User: An aspartate lies among several phenylalanines at a site built mostly of strands. It belongs to the target, the putative type IV secretion system lipoprotein VirB7 from Ignavibacteriota, and the binder is a nanobody.

Target sequence: MKRIILLLFALLLVTSCSKKEEKFEAFGAEAFAFDIGDGTAEVNATVRVKGFTQTEKDNIYKAAVAYEVDLVKPDSTIRKSVFKFIQKDEKNEPINDVALDTQFSLDSTYKAGTYTLIYRIADKNSDNTLETKVNFDLEW

Starting nanobody: QVQLQESGGGLVQPGGSLRLSCAASGSISSIRFMGWYRQPPGKQREWVATITSNGQINYADSVKGRFAISRDNAKNTVYLQMNDLKPEDTAVYYCNATRFGSLSWGQGTQVTVSS

Modelled complex:
């Protein structure tokens, strides 16, 4: 009798612990460069974020996530702010994650090699920020 | 595969306006980015404008304030409104659509700005 009650109480505690706040974090980073064949390359990237604060009113959920992307060249020099946006999502249900889509072009002065995108990400509904990186290769 | 069909090119006087359209069909649910490029006579293709699936818009410096890209998701169509056209805007304009791992191009539409 007491052991059964203790097991049920422990199960309730476990389920309560699973309701902890979700951490503001990035995942699913992908980046590609496409040689267009005319002396330019198109860079396409995405990063997903979760654990942002969202507002709710009348079952309408809103998220706002700002991001700014810097480009690290193979020689380690940095071209700042190749892409900047505030992604705003709105749904009739809680928002699980937000995609931070990115596109820009490189001309033929950019050497072949490995490049790094640095995402500087801010949740507009809290003080939370994060930084994440994704690599891509450029070949001509 | 994604198929792109451009329309709306033509001859216009300096200071005039044109609106280009690019209708997408086929495997359109996977499109991440759509945009416009142009190839001026005797030059390489250059980027003009991009719109992402999330609605982010970017422009080349040479067209900022004069060109406007927009998207009609119900029609799977991207537009390029070109205002205050100049002779240097003369080019074949290409629409593109990007999915991760692939690009699709339209056949191009000619824009000529001449007095």
């Amino acid at each position: 009798m007491k052991r059964i009650i203790l097991l049920l109480f422990a199960l309730l505690l476990v389920t309560s612990c699973s309701k902890k706040e979700e951490k503001f974090e990035a995942f699913g980073a992908e980046a590609f460069a496409f040689d267009i064949g005319d002396g330019t390359a198109e860079v396409n990237a995405t990063v997903r974020v979760k654990g942002f604060t969202q507002t709710e009113k009348d079952n309408i959920y809103k998220a706002a996530v700002a991001y700014e992307v810097d480009l690290v060249k193979p020689d380690s020099t940095i071209r700042k702010s190749v892409f900047k946006f505030i992604q705003k999502d709105e749904k009739n249900e809680p928002i699980n994650d937000v995609a931070l889509d990115t596109q820009f072009s490189l001309d033929s002065t950019y050497k072949a090699g490995t490049y790094t995108l640095i995402y500087r990400i801010a949740d507009k509904n809290s003080d939370n920020t994060l930084e994440t990186k994704v690599n891509f290769d450029l070949e001509w | 595969q994604v198929q792109l069909q451009e329309s709306g090119g033509g001859l216009v006087q300096p200071g005039g306006s044109l609106r280009l359209s690019c209708a997408a069909s086929g495997s359109i649910s996977s499109i991440r980015f759509m945009g416009w490029y142009r190839q001026p006579p005797g030059k390489q293709r250059e980027w003009v404008a991009t719109i992402t699936s999330n609605g982010q818009i970017n422009y080349a410096d040479s067209v900022k304030g004069r060109f406007a890209i927009s998207r009609d998701n119900a029609k799977n169509t991207v537009y390029l409104q070109m205002n205050d056209l100049k002779p240097e805007d003369t080019a074949v304009y290409y629409c593109n659509a990007t999915r991760f791992g692939s690009l699709s191009w339209g056949q191009g539409t000619q824009v000529t700005v001449s007095s």

How should I read the trials?

Reply: All structures and binding changes here come from computation, and none has been observed experimentally. Numbering runs sequentially along each chain, without an antibody scheme. The starting design has no reliable pose on the target.

User: Following L103R in CDR3, how does the nanobody compare with the start?

Reply: It is predicted to bind worse. Neither version settles into a dependable pose, so the comparison is uncertain and contacts cannot explain it.

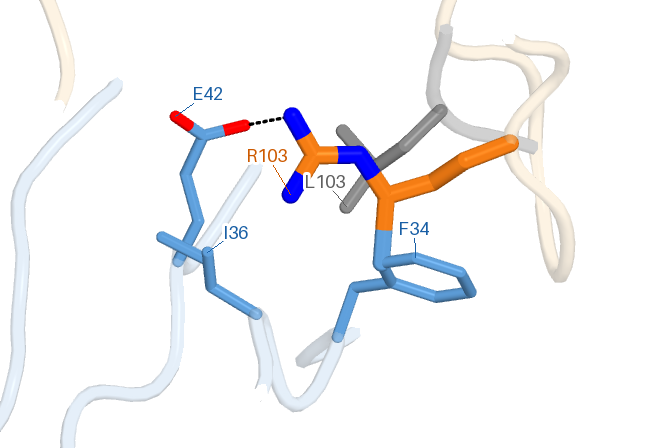
L103R beside target F34, I36 and E42, with the old side chain gray, the new one orange and target residues blue. In every panel, a dashed line is a polar contact in that particular model; the description keeps to bonds found in a majority of the models.

User: Would L103N be a gain or a loss?

Reply: A predicted loss. This smaller, neutral side chain also leaves the pose unresolved, so the same doubt applies and the starting design stays.

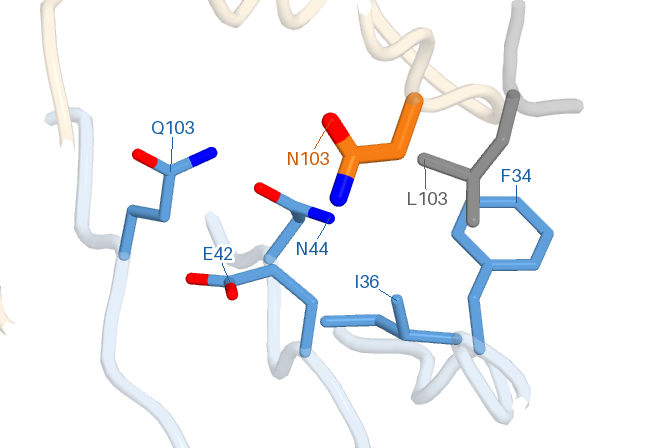
L103N with target F34, I36, E42, N44 and Q103.

User: How does T52L/L103R, which also changes CDR2, fare?

Reply: It fares better in the prediction and becomes the best design so far. A pose emerges in which binder L52 rests against target D101 and T102, while binder R103 lies on target F34 and forms a salt bridge with E42. Since L103R alone does not help, the more hydrophobic leucine seems to let the arginine find its partners. Both mutations carry forward.

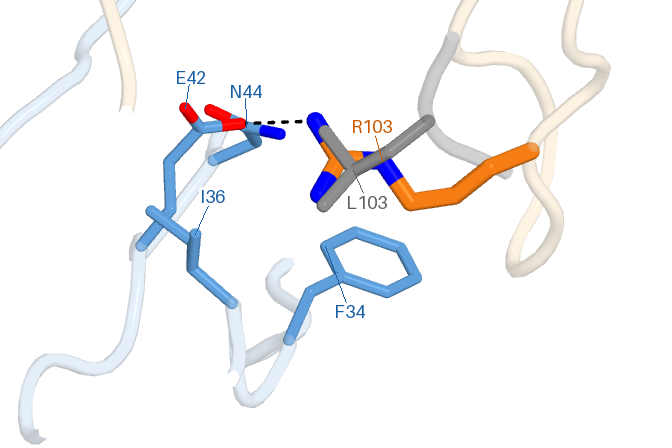
L103R with target F34, I36, E42 and N44.

User: Following L52Y, how does binding compare with the best design so far?

Reply: It is predicted to be far worse. The pose becomes unreliable, perhaps because a rigid tyrosine ring cannot fit where leucine meets target D101 and T102.

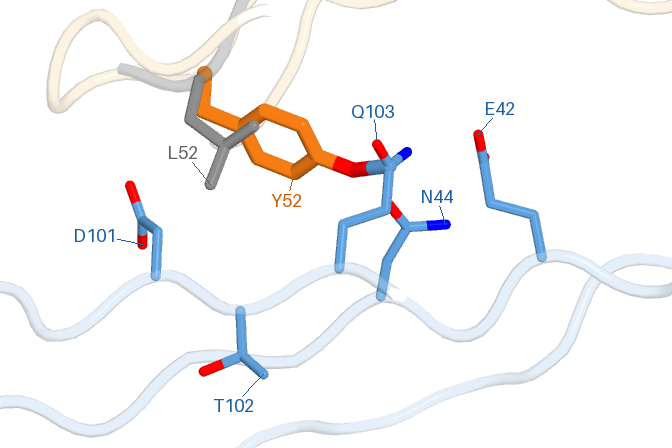
L52Y with target E42, N44, D101, T102 and Q103.

User: Is L52Y/G101S a gain or a loss?

Reply: A large predicted loss, again without a trustworthy pose. Binder G101 in CDR3 only grazes target F32 and F34 beforehand. Serine there does not rescue the tyrosine, and its own effect is unknown.

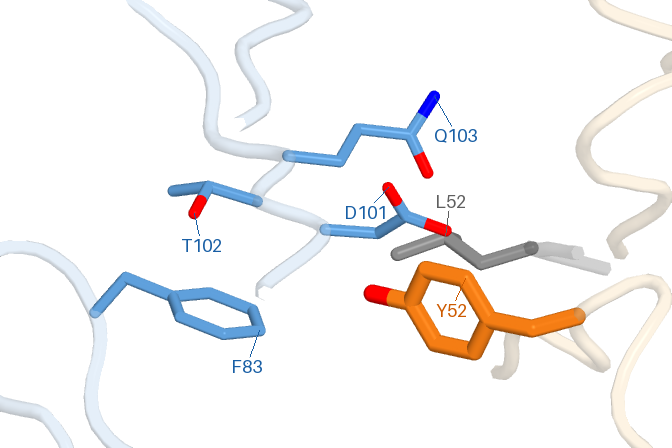
L52Y with target F83, D101, T102 and Q103.

User: How does Q56L in CDR2 fare?

Reply: About equally in the prediction, so glutamine stays. Both side chains lie against target F83 and F85, while binder R32 loses a hydrogen bond to target T46. Extra hydrophobicity alone brings no net benefit here.

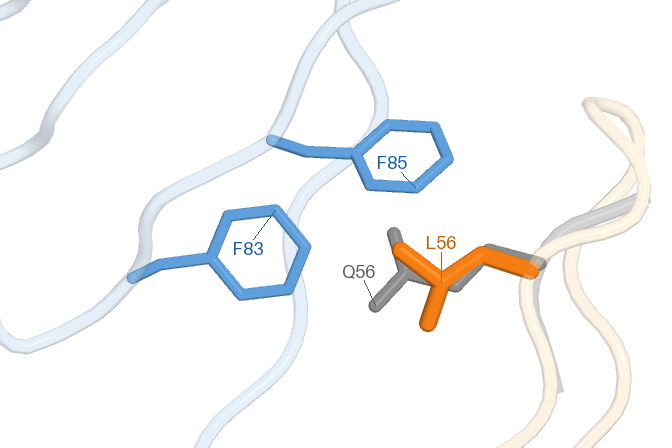
Q56L with target F83 and F85.

User: Following F33E in CDR1, how does the binder compare?

Reply: It is predicted to bind far worse. Binder F33 sits against target N44 and D101, and with glutamate no clear pose remains. Removing the ring and putting a negative charge near D101 could both contribute.

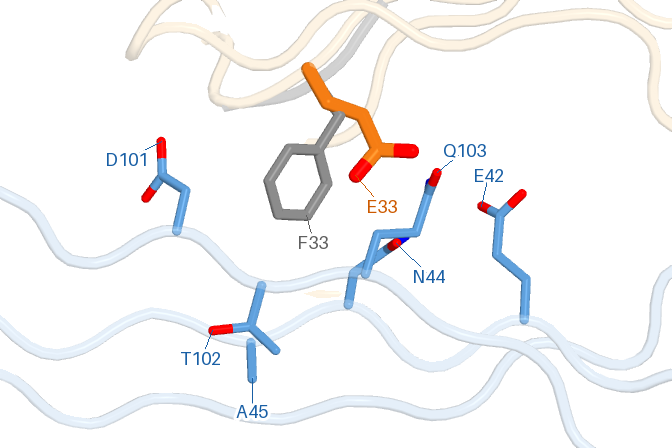
F33E laid onto the earlier design's pose, with target E42, N44, A45 and D101.

User: Would Q56F be a gain or a loss?

Reply: A large predicted gain, and it joins the best design so far. The partners are still target F83 and F85. Since leucine makes no real difference, the likely advantage is a broad aromatic face meeting the target's rings.

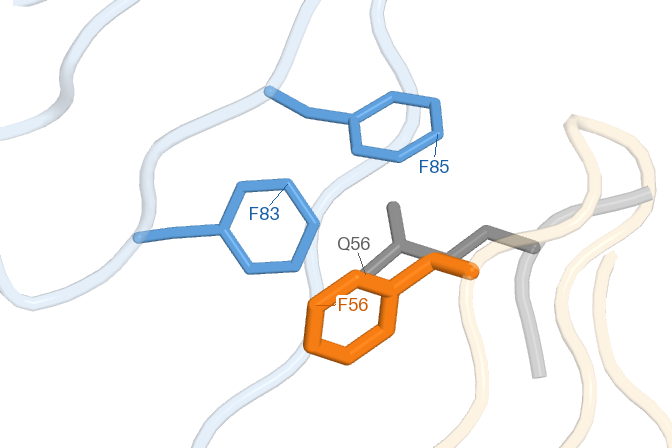
Q56F with target F83 and F85.

User: How does S53A in CDR2 fare?

Reply: Far better in the prediction, so it is kept. Serine's hydrogen bond to target D101 goes, and alanine only brushes that residue. However, binder N54 gains a backbone hydrogen bond to D101 and contact with target Q87, while binder F33 trades D101 for target A45. Giving up the hydroxyl apparently lets the neighbours settle more favorably.

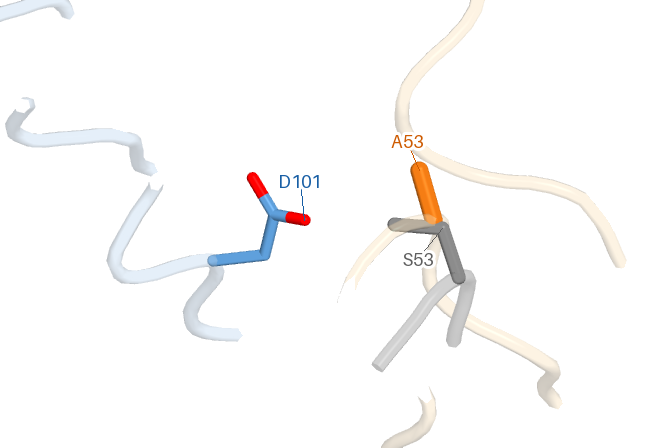
S53A with target D101.

User: Following N54A/F56Q, how does binding compare?

Reply: It is predicted to be far worse. Binder N54 hydrogen bonds to target Y67 and Q87, has that backbone bond to D101, and lies against F85. Alanine keeps only the F85 contact. Glutamine at binder position 56 still meets target F83 and F85, but without a ring. This trial cannot separate the two effects.

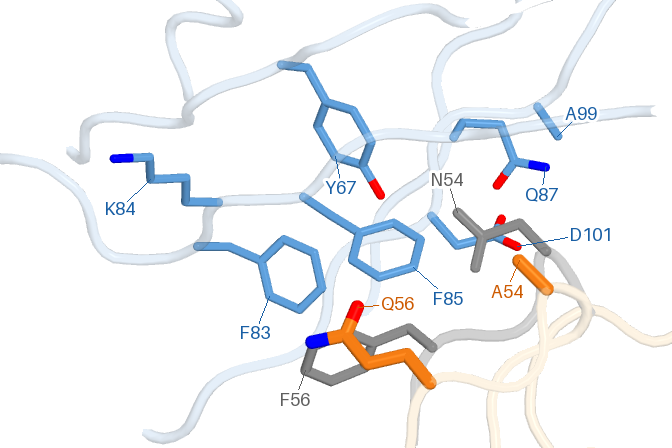
N54A/F56Q with target Y67, F83, F85, Q87 and D101.

User: Is F56Q alone a gain or a loss?

Reply: A large predicted loss. Target F83 and F85 remain in contact, but binder F33 leaves target A45 and binder L52 leaves target Q103. This supports the value of the ring, and means the previous loss need not come from N54A.

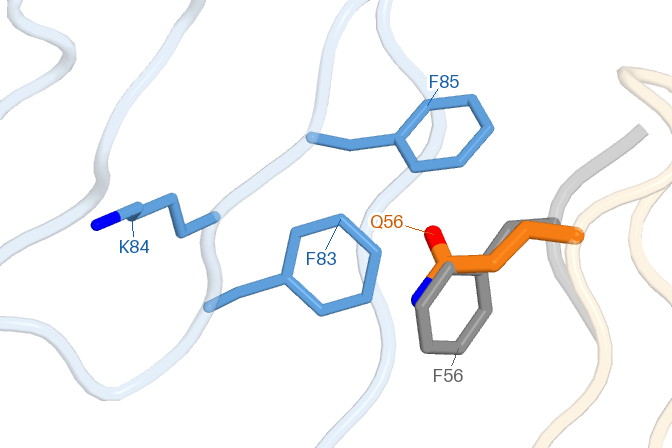
F56Q with target F83, K84 and F85.

User: How does F33I/T98N, spanning CDR1 and CDR3, fare?

Reply: It fares worse in the prediction. Binder I33 keeps target N44 but misses A45, and binder position 98 switches from target F34 to N44. Binder N54 also loses its hold on target D101. Either mutation could be responsible.

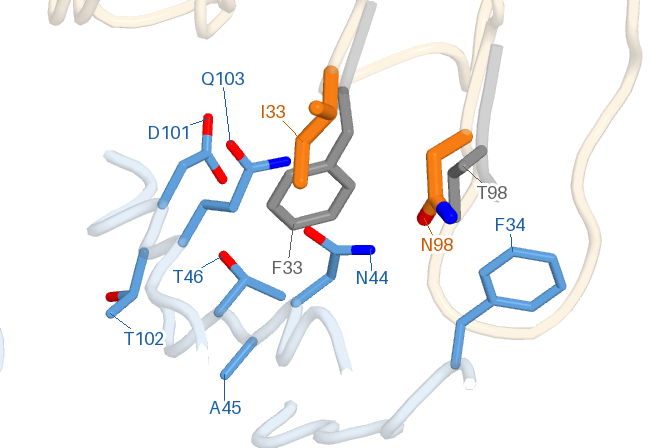
F33I/T98N with target F34, N44, A45 and D101.

User: Following A53L, how does the binder compare?

Reply: It is predicted to bind worse. Leucine, like alanine, hardly reaches target D101, and the neighbouring contacts that came with S53A disappear. With serine also behind alanine, this position seems to suit a side chain that is both small and nonpolar.

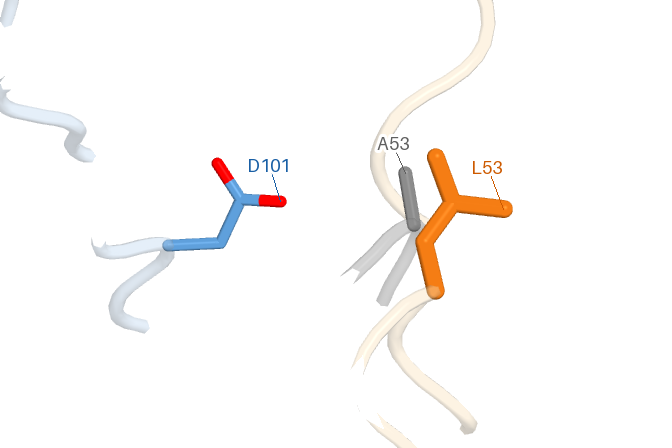
A53L with target D101.

User: Would L52N/R103M be a gain or a loss?

Reply: A large predicted loss. Binder L52 by now touches target F83, D101, T102 and Q103, whereas asparagine makes no lasting contact. Binder M103 lies against target F34, I36 and E42 but, being neutral, cannot form the salt bridge. Both changes plausibly cost something, in unknown shares.

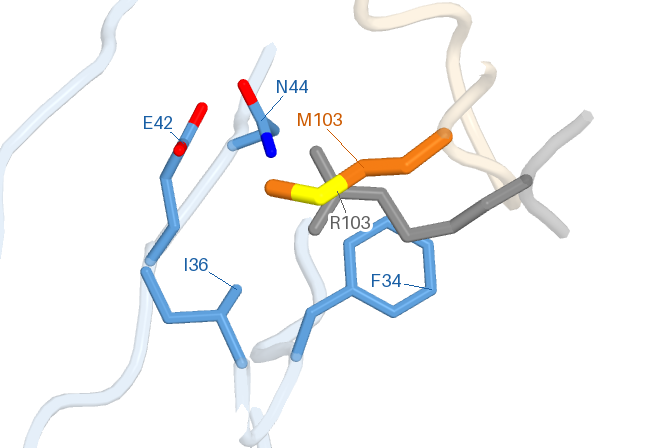
R103M with target F34, I36, E42 and N44.

User: How does F33R/S102W fare?

Reply: Far worse in the prediction. Binder R33 forms a salt bridge with target E42 but gives up the ring's contacts with N44 and A45. In CDR3, binder W102 only skims target F34, as serine does. The new charge pair is not enough to carry this variant, though neither mutation can be blamed alone.

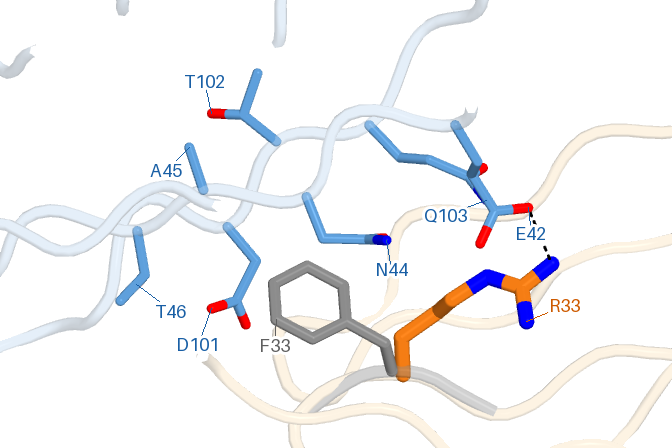
F33R with target E42, N44, A45 and D101.

User: Following A53G/N54V, how does binding compare?

Reply: It is predicted to be far worse. Valine has no amide, and the hydrogen bonds to target Y67, Q87 and D101 give way to glancing contact with Q87, K88 and D89. Glycine stays marginal against target D101 and may loosen the loop, so the cause could be shared.

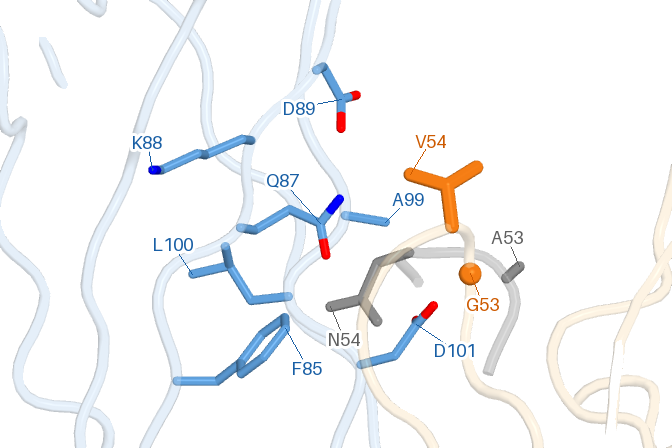
A53G/N54V with target F85, Q87, K88, D89 and D101.

User: Is F100M in CDR3 a gain or a loss?

Reply: Neither, according to the prediction, so phenylalanine stays. Both side chains rest against target E30, suggesting that this contact does not require a ring.

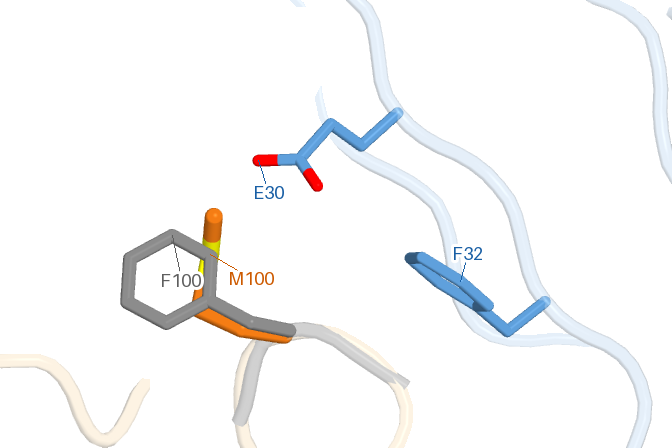
F100M with target E30 and F32.

User: Which design comes out best overall?

Reply: The one carrying T52L/S53A/Q56F/L103R. It has a confident modelled interface and is predicted to bind far better than the start.

Final sequence: QVQLQESGGGLVQPGGSLRLSCAASGSISSIRFMGWYRQPPGKQREWVATILANGFINYADSVKGRFAISRDNAKNTVYLQMNDLKPEDTAVYYCNATRFGSRSWGQGTQVTVSS

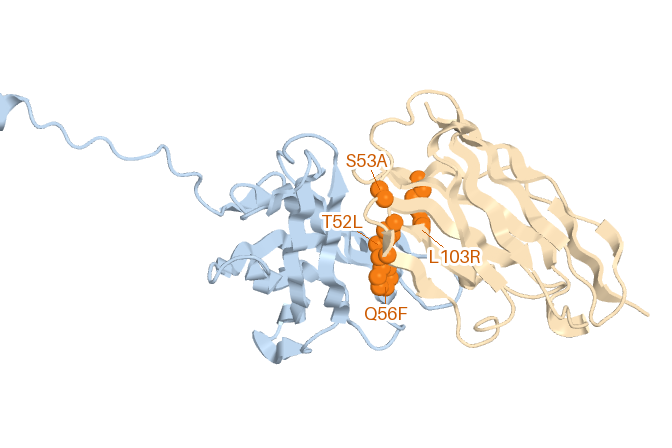
The whole final complex, with the target pale blue, the binder pale orange and side chains that differ from the start as orange spheres.

User: What does this target want from a binder?

Reply: The predictions favor a close fit by CDR2. The clearest preferences are an aromatic ring at binder position 56 against target F83 and F85, alanine at 53, and leucine at 52 across target D101 to Q103. They also favor keeping binder F33 against target N44 and A45. Binder N54 supplies hydrogen bonds to target Y67, Q87 and D101, although it is never changed alone.

Charge pairs complete the modelled interface, with binder R103 meeting target E42 and binder R32 meeting target D101 despite the nearby positive charge of target R48. Arginine at 103 is favored only in the company of L52, while binder position 100 accepts phenylalanine or methionine.

The predictions argue against tyrosine at binder position 52, serine or leucine at 53, glutamine at 56 and glutamate at 33. A new salt bridge or hydrogen bond is no assurance of better predicted binding if the surrounding fit suffers.